User: The target is a LuxR C-terminal-related transcriptional regulator from Streptomyces.

Target sequence: MWERARPYGEPHHGIDLLDTRILRLLLAGLTNHAVAAQVDMSARTVQRRIQGLMVQAGATTRIQLGWYARHHGWA

Starting nanobody, numbered sequentially: QVQLQESGGGLVQAGGSLRLSCAASGIIDDVIGVAWYRQTPGKQRERIAIITYNGRTNYVDSVKGRFTISRDDAKNTMYLQMNSLIPEDTAVYYCNLYIAINDRLRQFWGRGTQVTVSS

Backbone model:
Amino acid sequence: MWERARPYGEPHHGIDLLDTRILRLLLAGLTNHAVAAQVDMSARTVQRRIQGLMVQAGATTRIQLGWYARHHGWA
Amino acid sequence: QVQLQESGGGLVQAGGSLRLSCAASGIIDDVIGVAWYRQTPGKQRERIAIITYNGRTNYVDSVKGRFTISRDDAKNTMYLQMNSLIPEDTAVYYCNLYIAINDRLRQFWGRGTQVTVSS
Repeated sequence: MWERARPYGEPHHGIDLLDTRILRLLLAGLTNHAVAAQVDMSARTVQRRIQGLMVQAGATTRIQLGWYARHHGWA
Repeated sequence: QVQLQESGGGLVQAGGSLRLSCAASGIIDDVIGVAWYRQTPGKQRERIAIITYNGRTNYVDSVKGRFTISRDDAKNTMYLQMNSLIPEDTAVYYCNLYIAINDRLRQFWGRGTQVTVSS
């Protein structure tokens, strides 16, 4: 069985508000664990969302994700 | 071990439609996304469609509005519905599965299926 994400609405820019907040915290230099604490979620859930953003962006590093996000208006 | 098998390719006239299927077998946990790529001779493989775990899709401009990616979690199968086909869509189409293993993204690939669009 494929794992499913929790349902939620998507914002107009192709990522939701939670993912936007996670991305901004990452770009501010927080670790996955610190991000998880800030957004009140498990570290596993935060990691999965980050991996989803990286897959969408075609990024293999967080630096590449950051550059993609600025180019495409994610954060 | 994850294995992917594409089907549904073939010859079709311009303006026609095809539906590609990609069946996944093995242990399929922590799927981050599923994608379709295509490759024409002499060119690099291009990702044309993706759907991630949260249902978000993205398409390259050349197929947007004509192709639709979807998945059936009960069957461990993903699909690419291809409408309004043009000769430029002629390529080998590959399915691709992104899985998180030990916090690292791994990609798994099918062997590909040929789509040929005649004018």

Expert: All the structures and binding effects described here are computed predictions rather than measurements.

User: What does I50->S/I101->V do to the nanobody?

Expert: Predicted affinity rises, making this candidate the incumbent. In CDR2, I50 lies against the target's V55, whereas serine has no stable contact, and neither residue at CDR3 position 101 has one. The binder shifts: its T52 leaves the target's Q56 for G52 and V55, and its R56 gains a salt bridge to D16. The smaller side chain at 50 may permit this repositioning, but the two mutations are not separated.

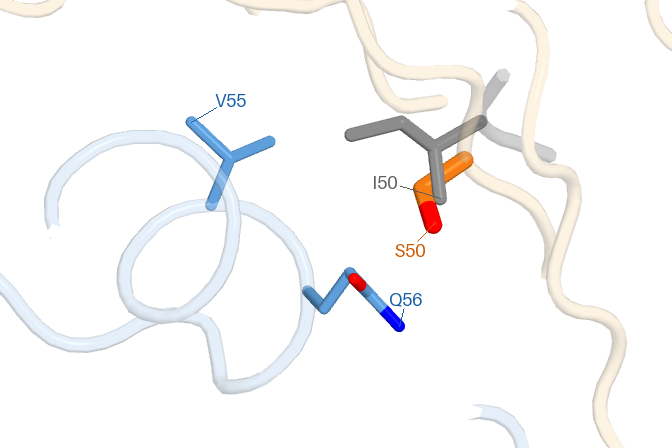
I50->S near the target's V55 and Q56, with the old side chain gray, the new one orange and target residues blue. Here and below, any dashes link polar atoms that lie close in one sampled model; the text goes by what most predictions agree on, which may be fewer bonds.

User: How about I32->R/T52->E/R56->N?

Expert: This candidate is predicted to bind far worse, and no reliable pose emerges. The incumbent's I32, in CDR1, rests on the target's R48, Q51 and V55, and its T52 on G52 and V55. Putting charges beside that valine is probably costly, and asparagine cannot replace the salt bridges from the binder's R56 to the target's D16 and D19.

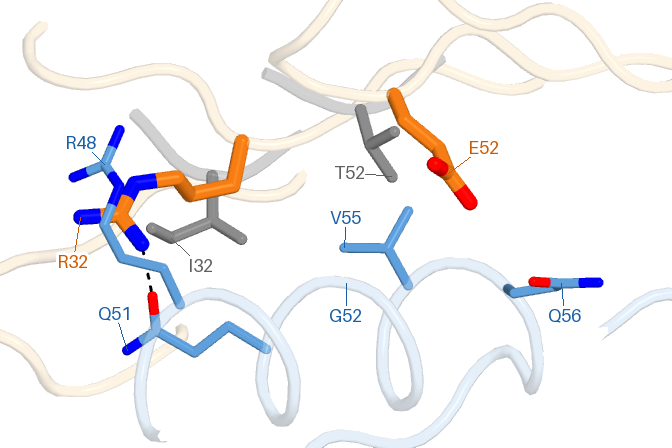
I32->R/T52->E with the target's R48, Q51, G52, V55 and Q56.

User: And I32->N/Y98->Q?

Expert: Predicted affinity falls sharply, leaving the binding mode uncertain. The binder's I32 and its CDR3 residue Y98 both cover the target's V55. Two polar amides would plausibly shield this hydrophobic side chain less well, though either mutation could dominate.

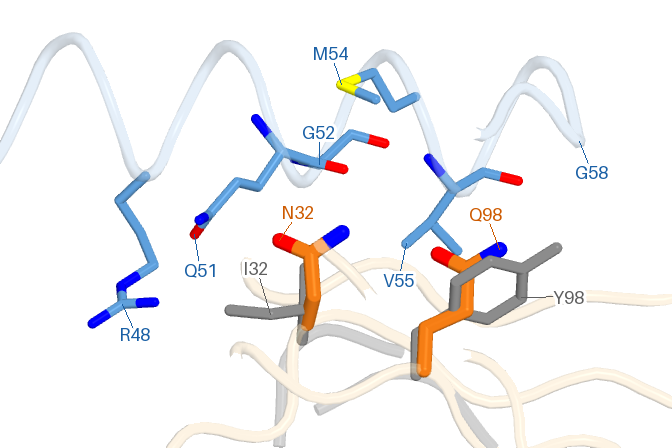
I32->N/Y98->Q laid onto the incumbent's pose, around the target's R48, Q51, M54 and V55.

User: What happens with Y53->F/R56->G/R104->E?

Expert: It is predicted to bind worse. Glycine gives up R56's salt bridges to the target's D16 and D19 and its hydrogen bond to the G14 backbone, probably the main cost. In the shifted pose, F53 only grazes the target's R48, against which the tyrosine rests. Binder position 104 hardly reaches the target's Q51 with either charge.

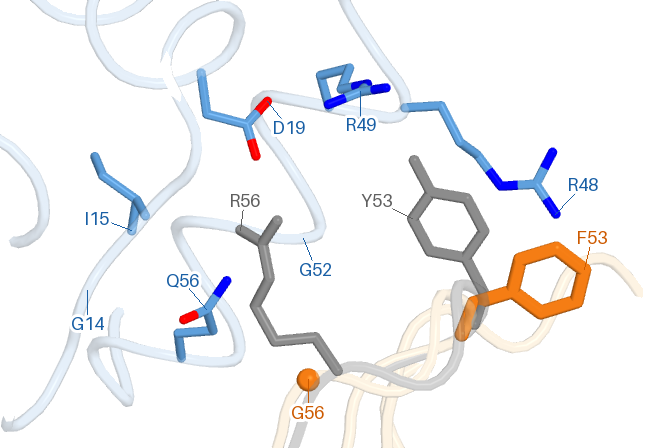
R56->G/Y53->F with the target's G14, D19, R48 and Q56.

User: What about Y53->E/R56->E/Q107->V?

Expert: Predicted affinity falls. The pose moves and the binder's E53 forms a salt bridge with the target's R48, but E56 merely brushes Q56, losing the arginine's bonds to G14, D16 and D19. An acid is a poor match for those aspartates, which may outweigh the new bridge. In CDR3, V107 sits on the target's T60 just as the glutamine does.

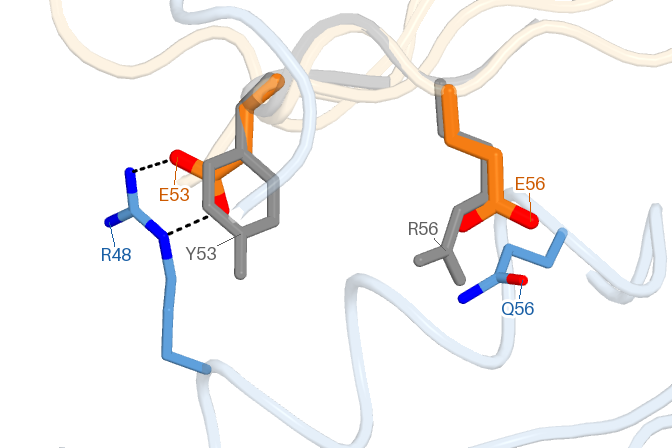
R56->E/Y53->E near the target's R48 and Q56, with the old binder laid onto the new pose.

User: How does Y53->G/Y98->R/D103->E fare?

Expert: Far worse binding is predicted, with no dependable placement on the target. The candidate removes two aromatic rings, Y53 from the target's R48 and Y98 from V55, which likely costs much of the packing. It also lengthens D103, a CDR3 residue that contacts the target's Q47, but that effect cannot be singled out.

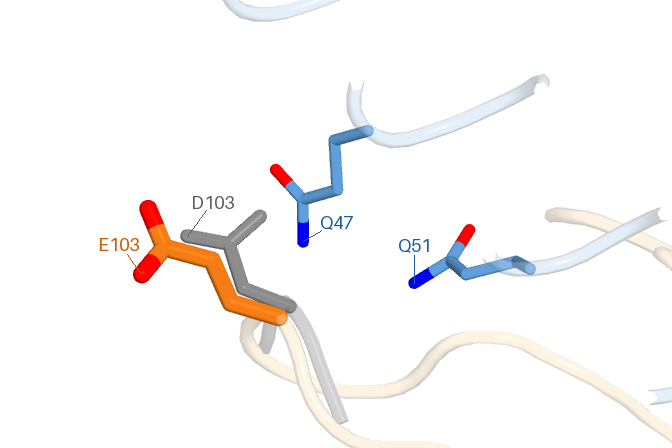
D103->E laid onto the incumbent's pose, beside the target's Q47 and Q51.

User: And G33->Q/D103->G?

Expert: Predicted affinity drops steeply, and the complex is too uncertain to show contacts. The binder's G33, in CDR1, just reaches the target's V55, so there may be little room for a side chain. D103 hydrogen bonds to the target's Q47 through its backbone, which glycine could still do, though with a floppier loop.

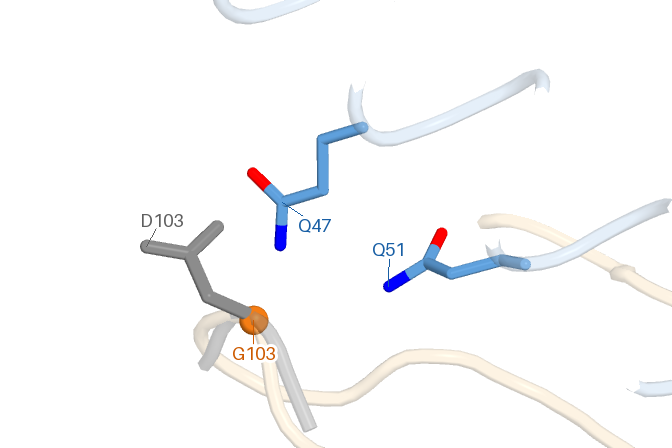
D103->G laid onto the incumbent's pose, near the target's Q47 and Q51.

User: What does I32->V/D103->L give?

Expert: The candidate is predicted to bind better and becomes the incumbent. V32 keeps the target's Q51 and V55 but lets go of R48, which also loses its salt bridge to the binder's D30. Position 103 leaves the target's Q47 for light contact with N32, M54 and R62. In the new pose, the binder's N58 meets Q56, while its L105 lies against T60 and forms a backbone-to-backbone hydrogen bond with it. This reseating of CDR3 may explain the gain better than either new side chain's own contacts.

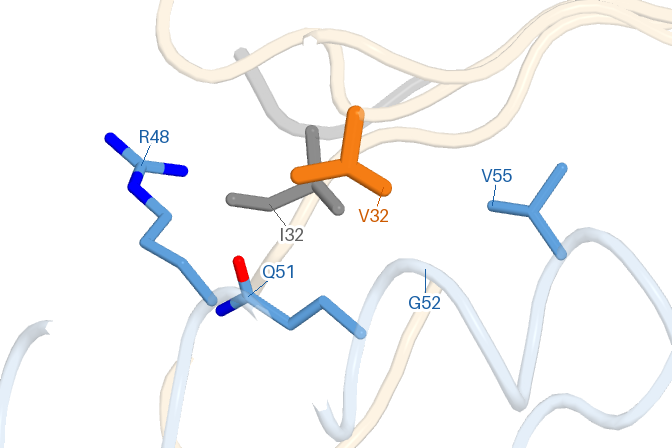
I32->V with the target's R48, Q51, G52 and V55.

User: How about R104->V/L105->F?

Expert: A large fall in affinity is predicted. F105 still touches the target's M54 and T60 and adds Q51, but the backbone bond to T60 disappears. V104 loses the arginine's faint contact with T60 and T61. The binder shifts and gains hydrogen bonds elsewhere, yet its V32 leaves V55 and its R56 loses D16. The ring may be too bulky for the leucine's site.

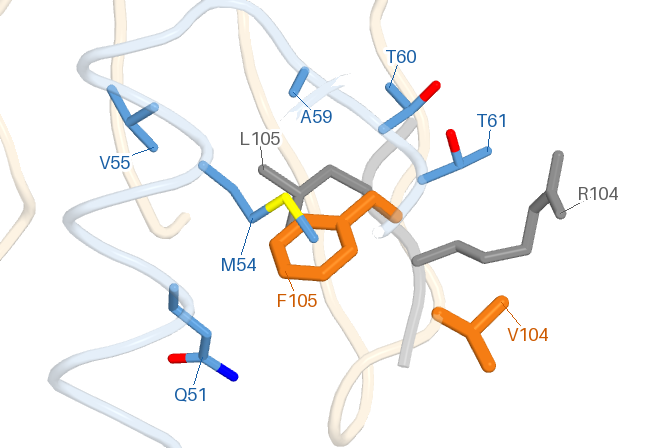
L105->F/R104->V with the target's Q51, M54, T60 and T61.

User: What of G33->L/L105->Y?

Expert: It is predicted to bind much worse, without a trustworthy pose. The candidate adds bulk both at G33, beside the target's V55, and at L105, against M54 and T60. Crowding at either site would fit the earlier results at these positions.

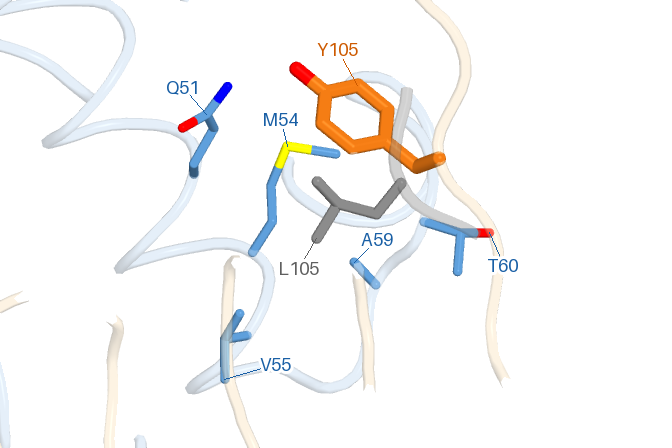
L105->Y laid onto the incumbent's pose, among the target's Q51, M54, V55 and T60.

User: And S50->I/L103->D?

Expert: Predicted affinity falls a long way, and no convincing complex forms. Both mutations restore starting residues. S50 has no lasting contact and L103 only skims the target's N32, M54 and R62, so direct contacts explain little. These two residues may instead help the binder sit in its current orientation.

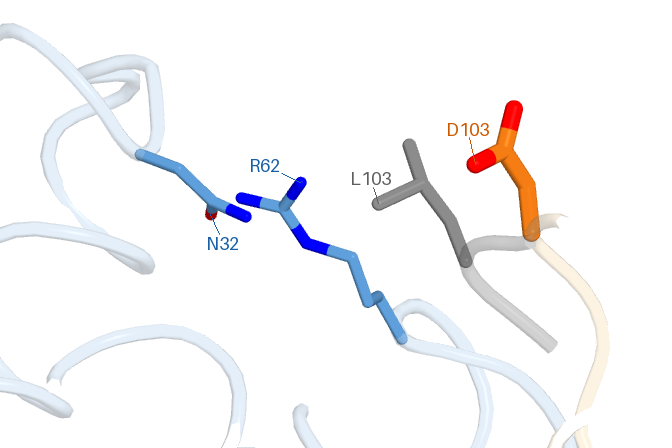
L103->D laid onto the incumbent's pose, near the target's N32 and R62.

User: What happens with V32->A/G33->N?

Expert: Binding is predicted to be far worse, with the pose unresolved. Alanine trims the side chain that meets the target's Q51 and V55, while asparagine adds a polar group next to V55. Either could be responsible, though each candidate so far that replaces the binder's G33 fares badly.

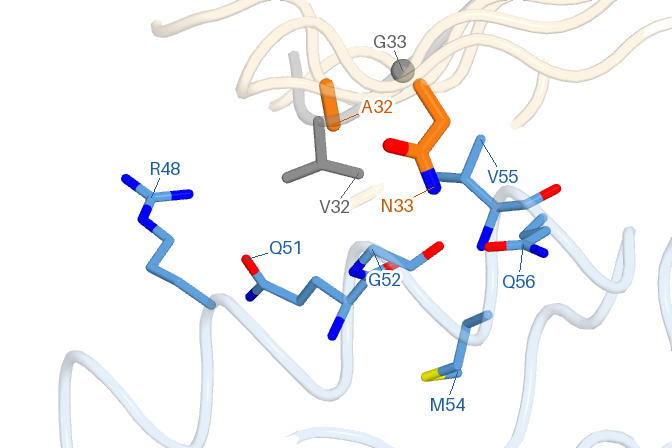
V32->A/G33->N laid onto the incumbent's pose, around the target's R48, Q51 and V55.

User: How does V32->A/N102->G/R106->K fare?

Expert: Predicted affinity rises, and this is the new incumbent. A32 only lightly touches the target's R48, Q51 and V55, and G102 loses the asparagine's backbone hydrogen bond to Q47. Position 106 has no regular contact either way. The gains come nearby: the binder's V31 backbone bonds to R48, and its A100 and L105 settle against Q51. Smaller residues may let both loops approach more closely. Since alanine is tolerated here, G33->N is the likelier cause of the previous fall.

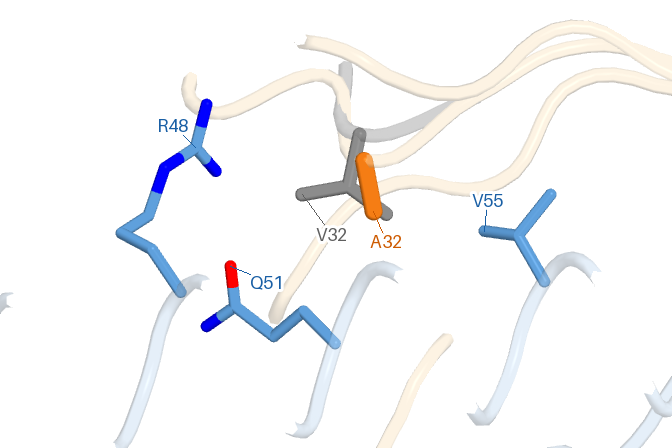
V32->A with the target's R48, Q51 and V55.

User: What about A32->I/N58->S?

Expert: This candidate is predicted to bind far worse. Isoleucine makes fuller contact with the target's R48, Q51 and V55, and S58 keeps the asparagine's contact with Q56. However, the binder's V31 loses R48, A100 loses Q51, and L103 moves from R62 to Q47. Isoleucine is accommodated in earlier designs, but here it may hold the neighboring loops away. A contribution from S58 cannot be excluded.

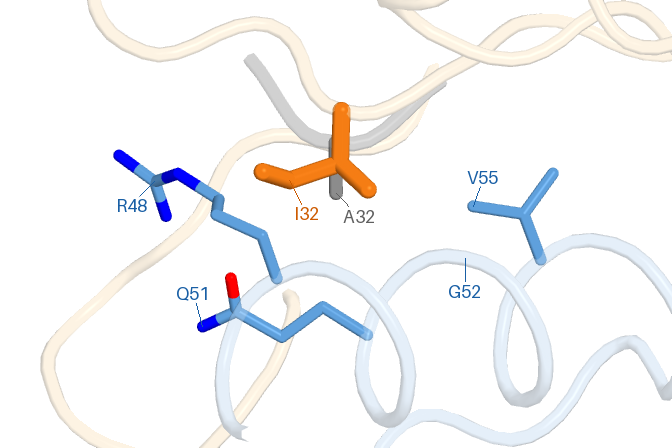
A32->I against the target's R48, Q51, G52 and V55.

User: And G102->N/L103->G/R104->E?

Expert: Predicted affinity falls. The incumbent's L103 rests on the target's R62, which glycine scarcely reaches, and N102 does not recover its earlier bond to Q47. E104 gains firmer contact with the target's T61, but the binder's V31 and A100 again lose R48 and Q51. A changed CDR3 shape could account for this, with no single mutation isolated.

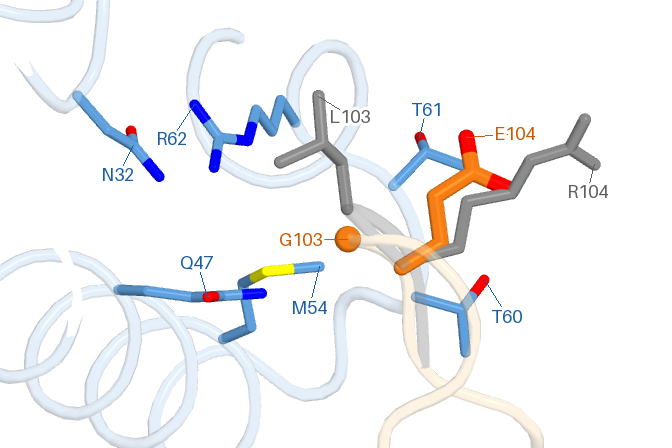
R104->E/L103->G with the target's Q47, T60, T61 and R62.

User: What does R56->Y/L105->Q do?

Expert: Much worse binding is predicted, and the model cannot place the binder with confidence. Tyrosine lacks the charge that pairs R56 with the target's D16 and D19. Glutamine puts a polar group where L105 nestles against Q51, M54 and T60. The candidate probably weakens two anchors at once.

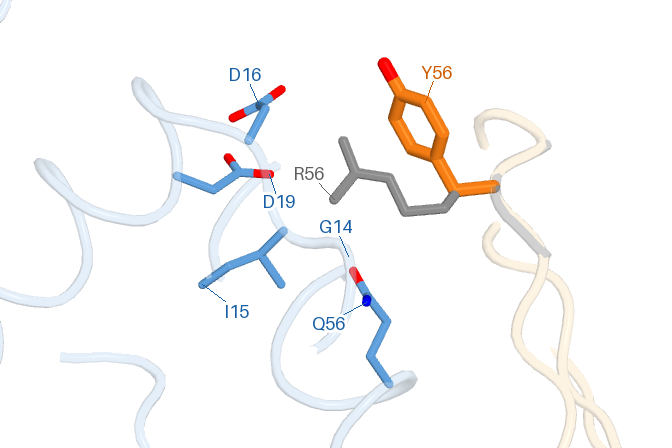
R56->Y laid onto the incumbent's pose, near the target's G14, D16, D19 and Q56.

User: How about G33->P/G102->N?

Expert: Predicted affinity falls heavily, with no credible pose. Both glycines touch the target only lightly, G33 at V55 and G102 at Q47. Proline restricts the backbone and removes its amide hydrogen, so it may distort CDR1. Asparagine at 102 is present in earlier incumbents, which makes the proline the stronger suspect.

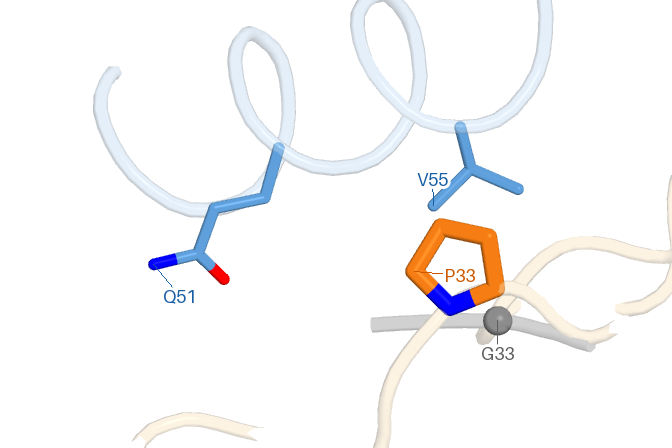
G33->P laid onto the incumbent's pose, beside the target's Q51 and V55.

User: Which design is best overall?

Expert: The incumbent carrying I32->A/I50->S/I101->V/N102->G/D103->L/R106->K. It is predicted to bind far better than the starting nanobody, and its interface is modelled with confidence.

Final sequence: QVQLQESGGGLVQAGGSLRLSCAASGIIDDVAGVAWYRQTPGKQRERIASITYNGRTNYVDSVKGRFTISRDDAKNTMYLQMNSLIPEDTAVYYCNLYIAVGLRLKQFWGRGTQVTVSS

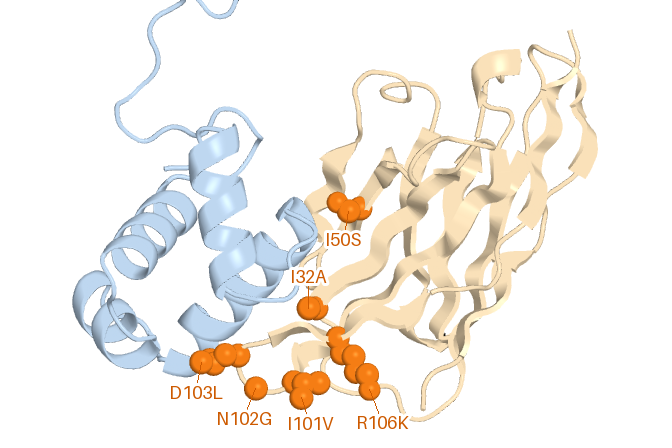
The final complex, with the target pale blue, the binder pale orange and side chains that differ from the start as orange spheres.

User: What does this target want from a binder?

Expert: The predictions favor a close fit along the target's helix from R48 to Q56. The binder's T52 and Y98 cover V55, Y53 lies on R48 and G52, and A100 meets Q51. Hydrogen bonds run from the binder's V31 backbone to R48, and from its framework R47 to the backbone of V55 and Q56.

Two anchors flank this patch. Arginine at binder position 56 pairs with the target's D16 and D19 and bonds to G14 and Q56. Leucine at 105 fits against Q51, M54 and T60, with a backbone bond to T60, while L103 rests on the target's R62.

Small residues are favored at binder positions 32, 50 and 102, along with glycine at 33. Because mutations come in groups, these preferences are inferences. The predictions argue against any side chain at 33, polar replacements at 32 or 98, loss of the positive charge at 56, and aromatic or polar residues at 105. Extra local contact does not appear to help when it displaces the neighboring loops.